Interviewer: What surface of the target does the binder cover?

Designer: The target is a helix-turn-helix protein from Streptomyces. The binder's two helices cover a loop with exposed hydrophobic side chains and the charged face of a nearby helix. The structures are models, and computation alone decides whether a change strengthens binding, weakens it or leaves it as it is.

Interviewer: Here is the target: MGDQVWEDGDMRAEKPRSYVIEGQWPYAVLDEEAPVAAHYGQEVALRVAEAMKLRGLTQEALARRADLGQVTISRVLQGEVYPDLVTLAKLEQALRADVYPTGLYRVHE

And here is the starting binder: QEEGEEEEEEEEEKAMRRIRRLMRMIRILMLRAYRARDPSALAVLMILLIRLMRRFARLAREAAAQ

A model of the two together, with the target as the first chain:
Amino acid sequence: MGDQVWEDGDMRAEKPRSYVIEGQWPYAVLDEEAPVAAHYGQEVALRVAEAMKLRGLTQEALARRADLGQVTISRVLQGEVYPDLVTLAKLEQALRADVYPTGLYRVHE
Amino acid sequence: QEEGEEEEEEEEEKAMRRIRRLMRMIRILMLRAYRARDPSALAVLMILLIRLMRRFARLAREAAAQ
């Protein structure tokens, strides 16, 4: 079973952390060829982590507050998924913070 | 052969440019970690920056010796 999307040039989007070339996710440098979506995923992870630290929230506490699974929070923080709109809205509401990085595309034009 | 030397010098220059870009991006991430009051992240980035600086200096000395 060869599910090796990397080697075949598969057009499927790879998870955000897969584009790291230096450093440790989320404080990492992404590949020059990384899609803009990967940069959005990275910024979301950074903002969620920062807001959690500011409020003293664990992943479990955030999950309860946002009505999300803890594994969902962990995957967003670890760059394992691209968060969907529902997840983003719940995180912003629970953290009372702008998690979606409006305008980030301009830095990557 | 002269062609081999030109190719090697070109590859060294590319490596040095890549390392400079990485160091610049790492410094930006360090500022981010500093503002977030994340000393663990800052420490990891600092170690990485030092390693890149040493690698860059080594390449620069090798280029100057040629």

How do they fit together?

Designer: On the binder's first helix, L22, M25 and I26 gather around target V29, while L29, R32 and A33 meet target Y27. So do A41 and L45 from the second helix. Binder R21 forms a salt bridge with target E32, and binder R32 with target E43 and E50.

Interviewer: What does the mutant R37I+A41S do?

Designer: It is expected to hurt greatly. Binder R37, in the connecting loop, made a backbone hydrogen bond to target K53, and A41 touched target Y27. The mutant has no reliable pose. Polar serine may suit the ring poorly, but either substitution could be responsible.

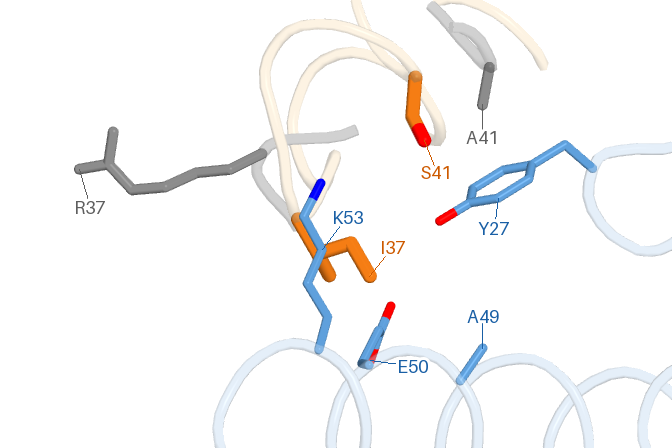
R37I+A41S overlaid on the earlier pose near target Y27, E50 and K53, with old side chains gray, new ones orange and target residues blue. Dashes in these pictures mark polar contacts in a single prediction; the description keeps to bonds found in a majority of the models.

Interviewer: And S40E, in the second helix?

Designer: Predicted binding is stronger, making this the best design so far. Neither serine nor glutamate keeps a steady contact with the target, so contacts don't explain the gain.

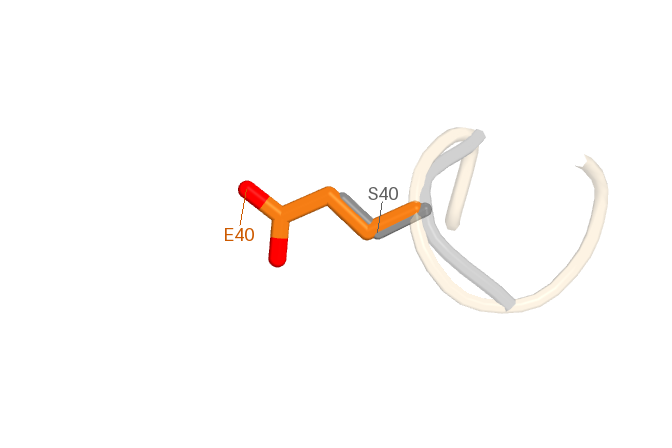
S40E, with no target residue near enough to draw.

Interviewer: With S40E kept, what about A36I, at the end of the first helix?

Designer: Predicted binding is much weaker. The alanine only grazed target Y27, E50 and K53, and with isoleucine no dependable pose emerges. A branched side chain may need more room than this spot offers.

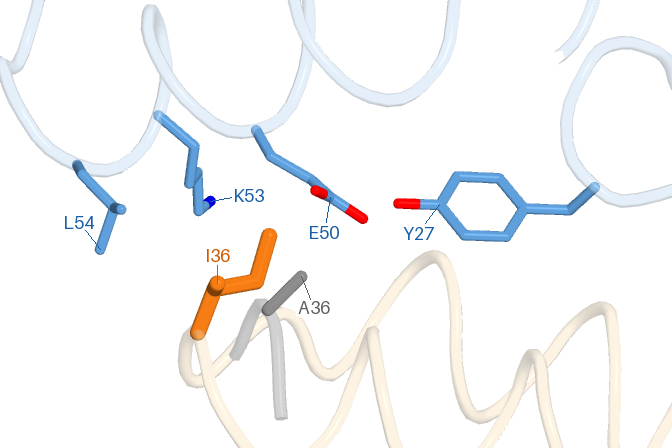
A36I beside target Y27, E50, K53 and L54.

Interviewer: How does R37G+V44N fare?

Designer: The pair is expected to help, and it joins S40E in the best design so far. Glycine keeps the hydrogen bond to target K53, which needs only backbone. On the second helix, V44 rested against target Q24, whereas asparagine just brushes it. Glycine may ease the turn, or asparagine may suit a polar neighbor, but their effects can't be separated.

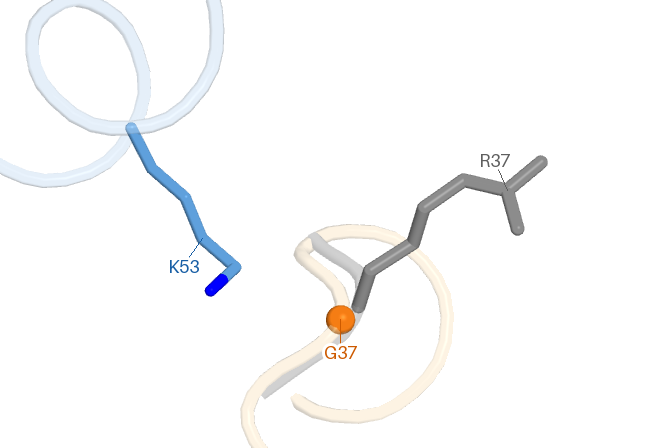
R37G, one substitution of the pair, beside target K53.

Interviewer: What does A36I do on this new background?

Designer: It is expected to hurt. Alanine lay against target E50, and isoleucine touches both E50 and Y27. Binder D38 also reaches Y27, but binder R32 loses that ring. The added bulk seems to disturb the existing fit.

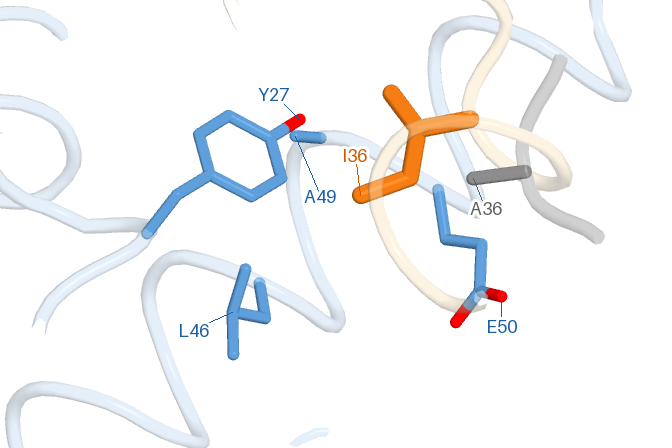
A36I among target Y27, L46, A49 and E50.

Interviewer: What about L22K+A33E, both in the first helix?

Designer: Predicted binding becomes far weaker, with no convincing pose. Binder L22 nestled against target I21, E22 and V29, and A33 against Y27. Both substitutions put charge into largely nonpolar contacts, a plausible cost, though neither is isolated here.

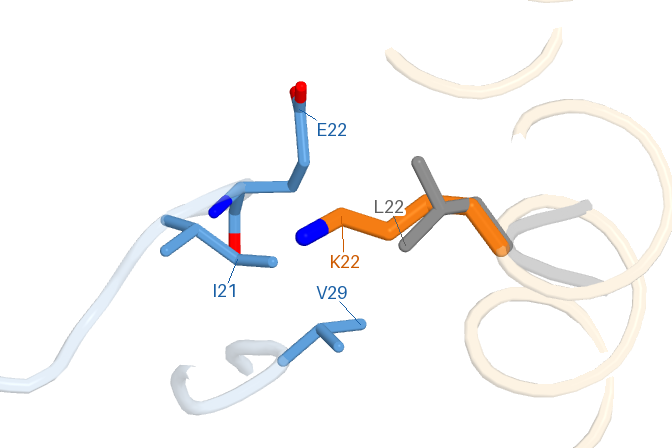
L22K overlaid on the earlier pose near target I21, E22 and V29.

Interviewer: And A33V+D38I?

Designer: This mutant is expected to hurt badly. Binder A33 sat against target Y27, which D38 in the loop only skimmed, and now the complex has no reliable arrangement. Valine could crowd the ring, or the loop could miss its aspartate.

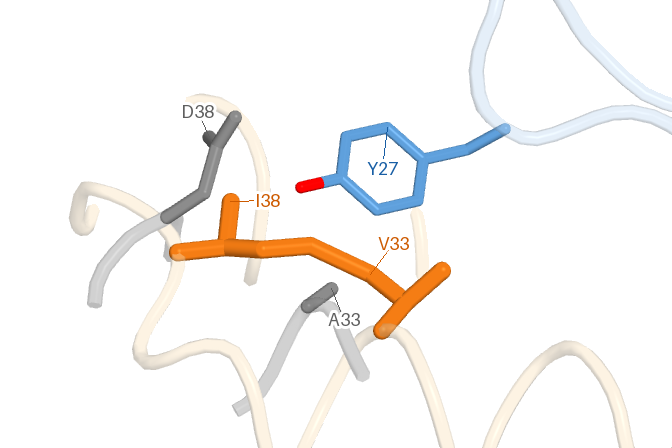
A33V+D38I overlaid on the earlier pose beside target Y27.

Interviewer: What happens with M25R?

Designer: Predicted binding is about the same, so methionine stays. Arginine preserves the contact with target V29, presumably through its hydrocarbon stem, and adds a hydrogen bond to the backbone of target L30 without evident benefit.

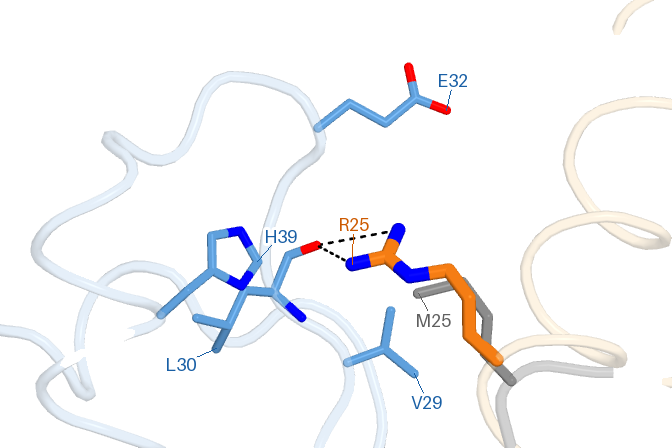
M25R near target V29, L30, E32 and H39.

Interviewer: And L29M+A36W?

Designer: Together they are expected to hurt a great deal. Methionine touches target Y27 and A28, as leucine did. Tryptophan keeps alanine's contact with target E50, reaches L54, and makes hydrogen bonds to E50 and, through backbone, K53. However, binder L22 loses target E22, binder R32 loses Y27, and the salt bridge to target E32 passes from binder R21 to R18. Crowding at 36 would agree with A36I, though L29M may contribute.

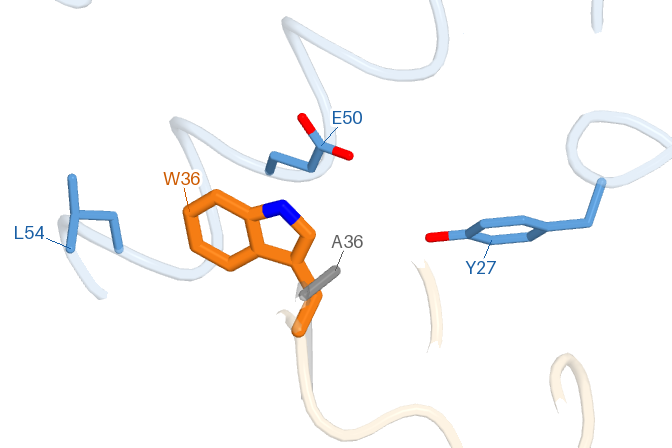
A36W beside target Y27, E50 and L54.

Interviewer: What about L45W, in the second helix?

Designer: It is expected to make little difference, and leucine is retained. Tryptophan adds target L46 to the existing Y27 contact, but the pose shifts. Binder M25 trades target V29 for V107, and binder R18 and D38 reach target E32 and K53. Meanwhile binder R21 loses its salt bridge and L22 loses target E22. The gains and losses appear to cancel.

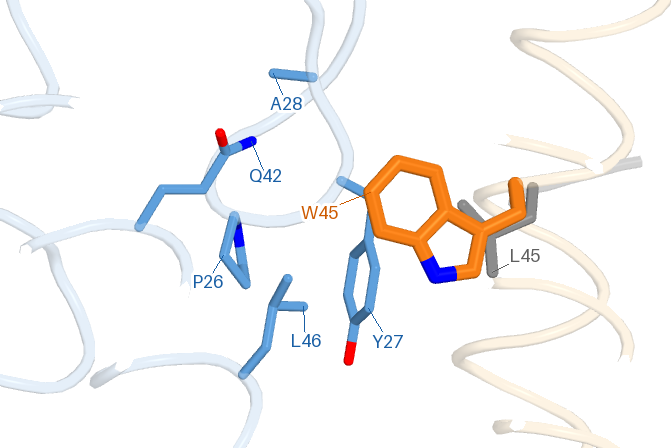
L45W near target P26, Y27, A28, Q42 and L46, with the old binder overlaid on the new pose.

Interviewer: How does L29I turn out?

Designer: Predicted binding is weaker. Isoleucine keeps target Y27 and A28 and adds V29, but binder G37 loses its hydrogen bond to K53, and L45 parts from Y27. Branching closer to the backbone may nudge the binder out of position.

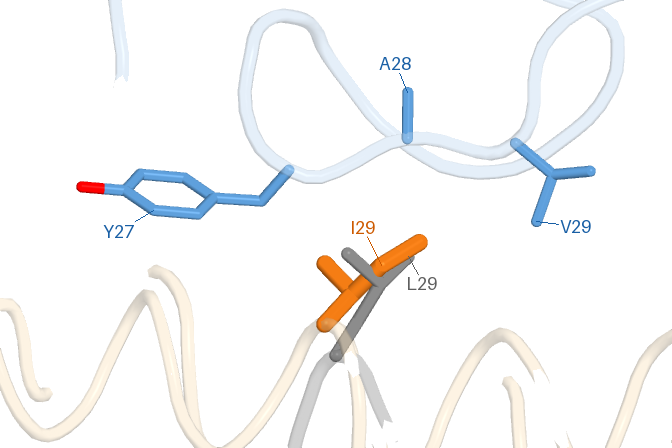
L29I against target Y27, A28 and V29.

Interviewer: And M25F?

Designer: Predicted binding hardly changes, so it isn't carried forward. Phenylalanine covers target V29 as methionine did. Binder R18 replaces R21 in the salt bridge to target E32, and binder R32 and R35 settle against E50, while L22 loses target E22 and I26 loses V29. Position 25 seems to accept quite different large side chains.

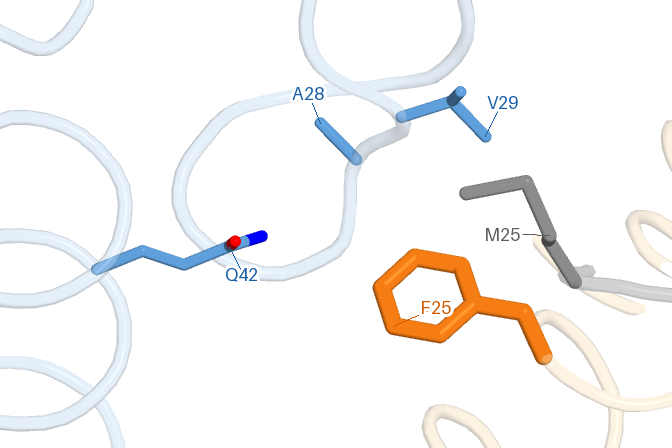
M25F near target A28, V29 and Q42.

Interviewer: What does A33G do?

Designer: It leaves predicted binding much weaker. Without alanine's methyl group, the residue scarcely reaches target Y27. Binder G37 also loses its bond to K53, although N44 gains one to target Q24. Glycine probably costs both packing and helix stability.

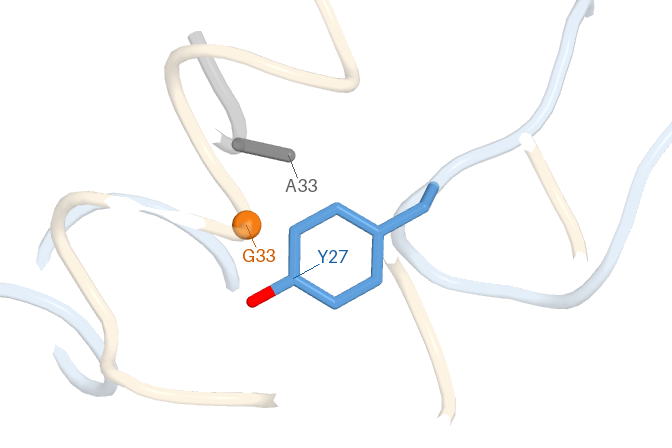
A33G beside target Y27.

Interviewer: And A33Y?

Designer: That is expected to hurt severely. Alanine's contact with target Y27 gives way to a complex with no trustworthy pose. Taken with A33G, this suggests a space that needs filling but has room for little more than a methyl group.

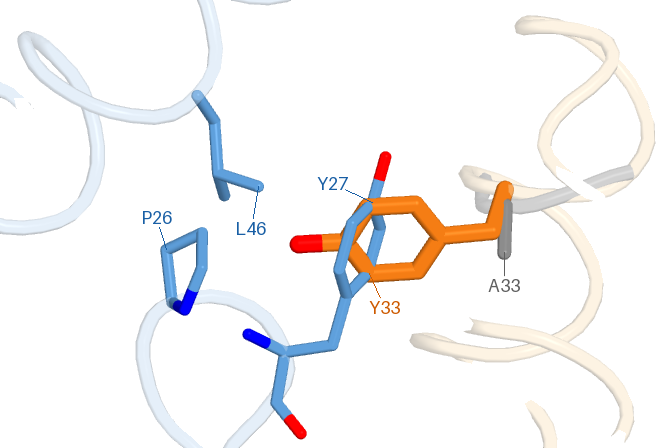
A33Y overlaid on the earlier pose near target P26, Y27 and L46.

Interviewer: What about N44L?

Designer: Predicted binding is far weaker. Asparagine lightly touched target Q24, and leucine yields no settled pose. Valine was accommodated here earlier, so hydrophobicity alone is an unlikely cause. Leucine's longer nonpolar reach may fit poorly beside the glutamine.

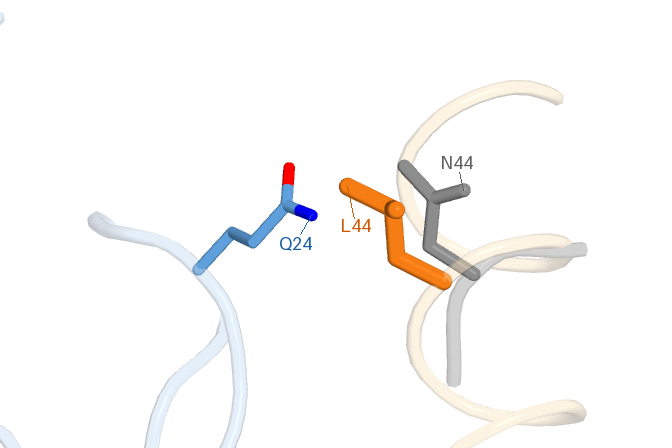
N44L overlaid on the earlier pose beside target Q24.

Interviewer: And L48V, a turn further along that helix?

Designer: This substitution is expected to help, giving a new best design so far. Leucine pressed against target E22, whereas valine only grazes E22 and G23, and binder N44 now forms a hydrogen bond to Q24. The shorter side chain may let the helix sit more comfortably against the target loop.

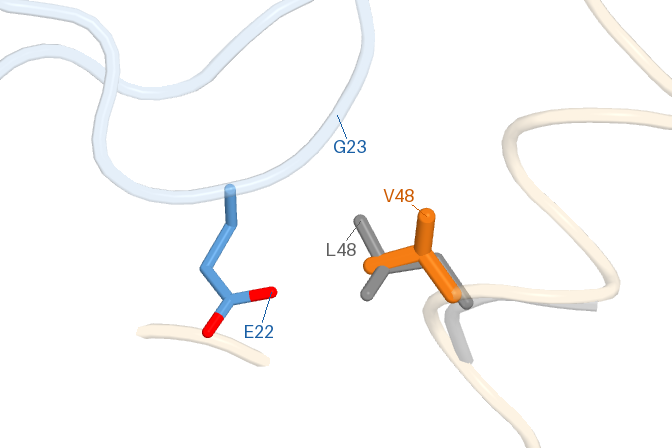
L48V near target E22 and G23.

Interviewer: With L48V in place, what does R55K do?

Designer: Predicted binding is essentially unchanged, and arginine stays. Both side chains are positive, and neither steadily contacts the target from this part of the second helix. Binder V48 moves against target E22, to no apparent advantage.

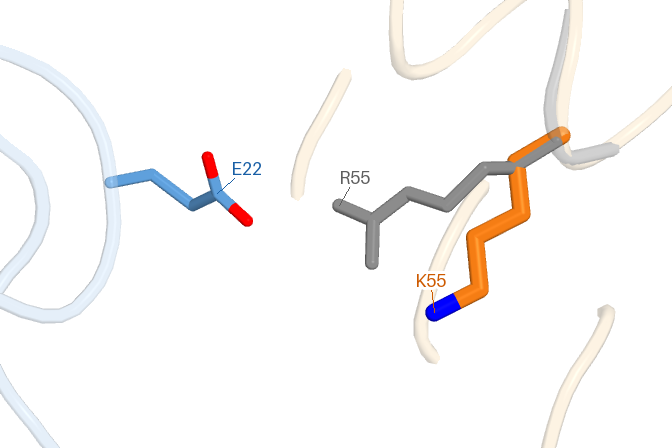
R55K with target E22.

Interviewer: What about R35A, in the first helix?

Designer: It is expected to be neutral and isn't kept. Neither arginine nor alanine has a lasting target contact, which may be why the charge is dispensable.

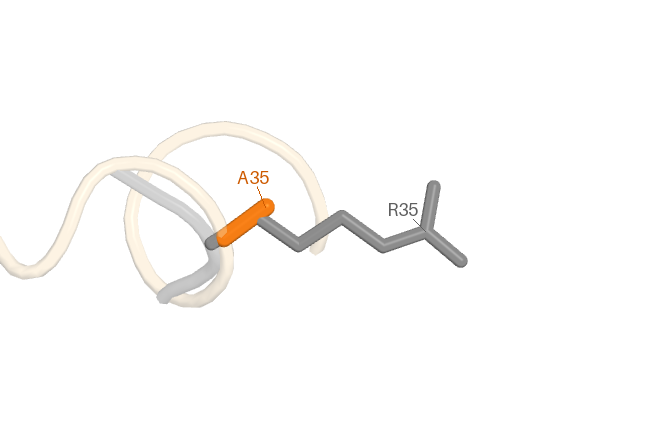
R35A, with no target residue close enough to show.

Interviewer: And R18I, earlier in that helix?

Designer: Predicted binding is much weaker. In the best design so far, binder R18 forms a salt bridge with target E32. Isoleucine cannot, and no reliable pose remains, suggesting that this charge pair helps anchor the helix.

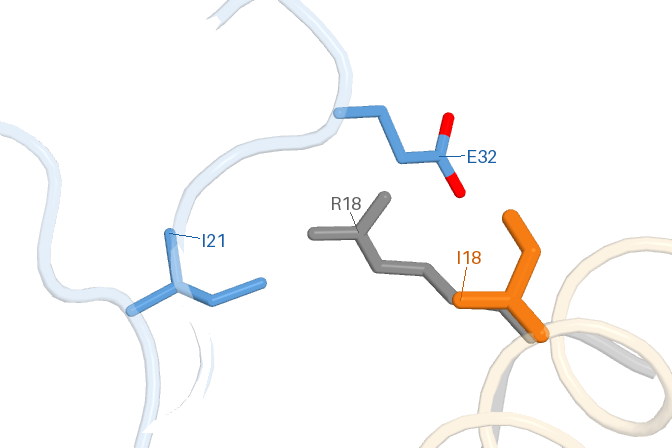
R18I overlaid on the earlier pose near target I21 and E32.

Interviewer: Which design is best overall?

Designer: The one carrying R37G+S40E+V44N+L48V. Its predicted binding is far stronger than the starting binder's, and its interface is modelled with confidence.

Its sequence is: QEEGEEEEEEEEEKAMRRIRRLMRMIRILMLRAYRAGDPEALANLMIVLIRLMRRFARLAREAAAQ

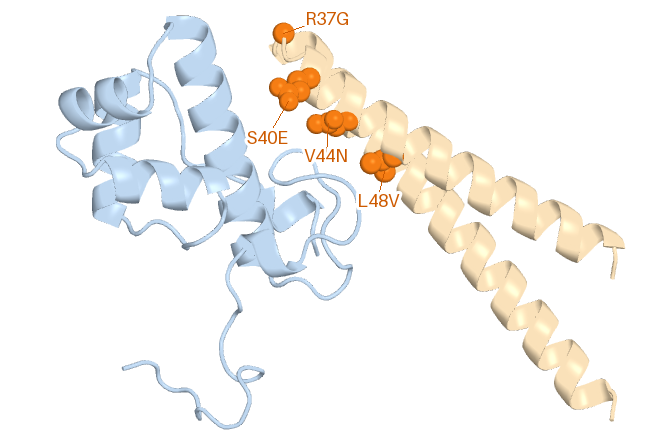
The final complex, with the target pale blue, the binder pale orange and side chains that differ from the start as orange spheres.

Interviewer: So what does this target want from a binder?

Designer: The predictions favor close, mostly nonpolar packing around target Y27 and V29. At Y27, that means leucine at binder 29 and alanine at 33, supported by A41 and L45. Binder L22, M25 and I26 cover V29, with latitude for other large side chains at 25.

Around this core, they favor arginines at binder 18 and 21 facing target E32, and retain binder R32 between target E43 and E50. Alanine suits 36, and the loop backbone at 37, glycine in the best design, bonds to target K53. On the second helix, the preferred combination is asparagine at 44 facing target Q24, a compact valine at 48, and glutamate at 40, whose benefit remains unexplained.

The predictions argue against added bulk at 33 or 36, glycine at 33, isoleucine at 18 or 29, and leucine at 44. An extra contact is no sure gain here, since it often comes at the expense of contacts elsewhere.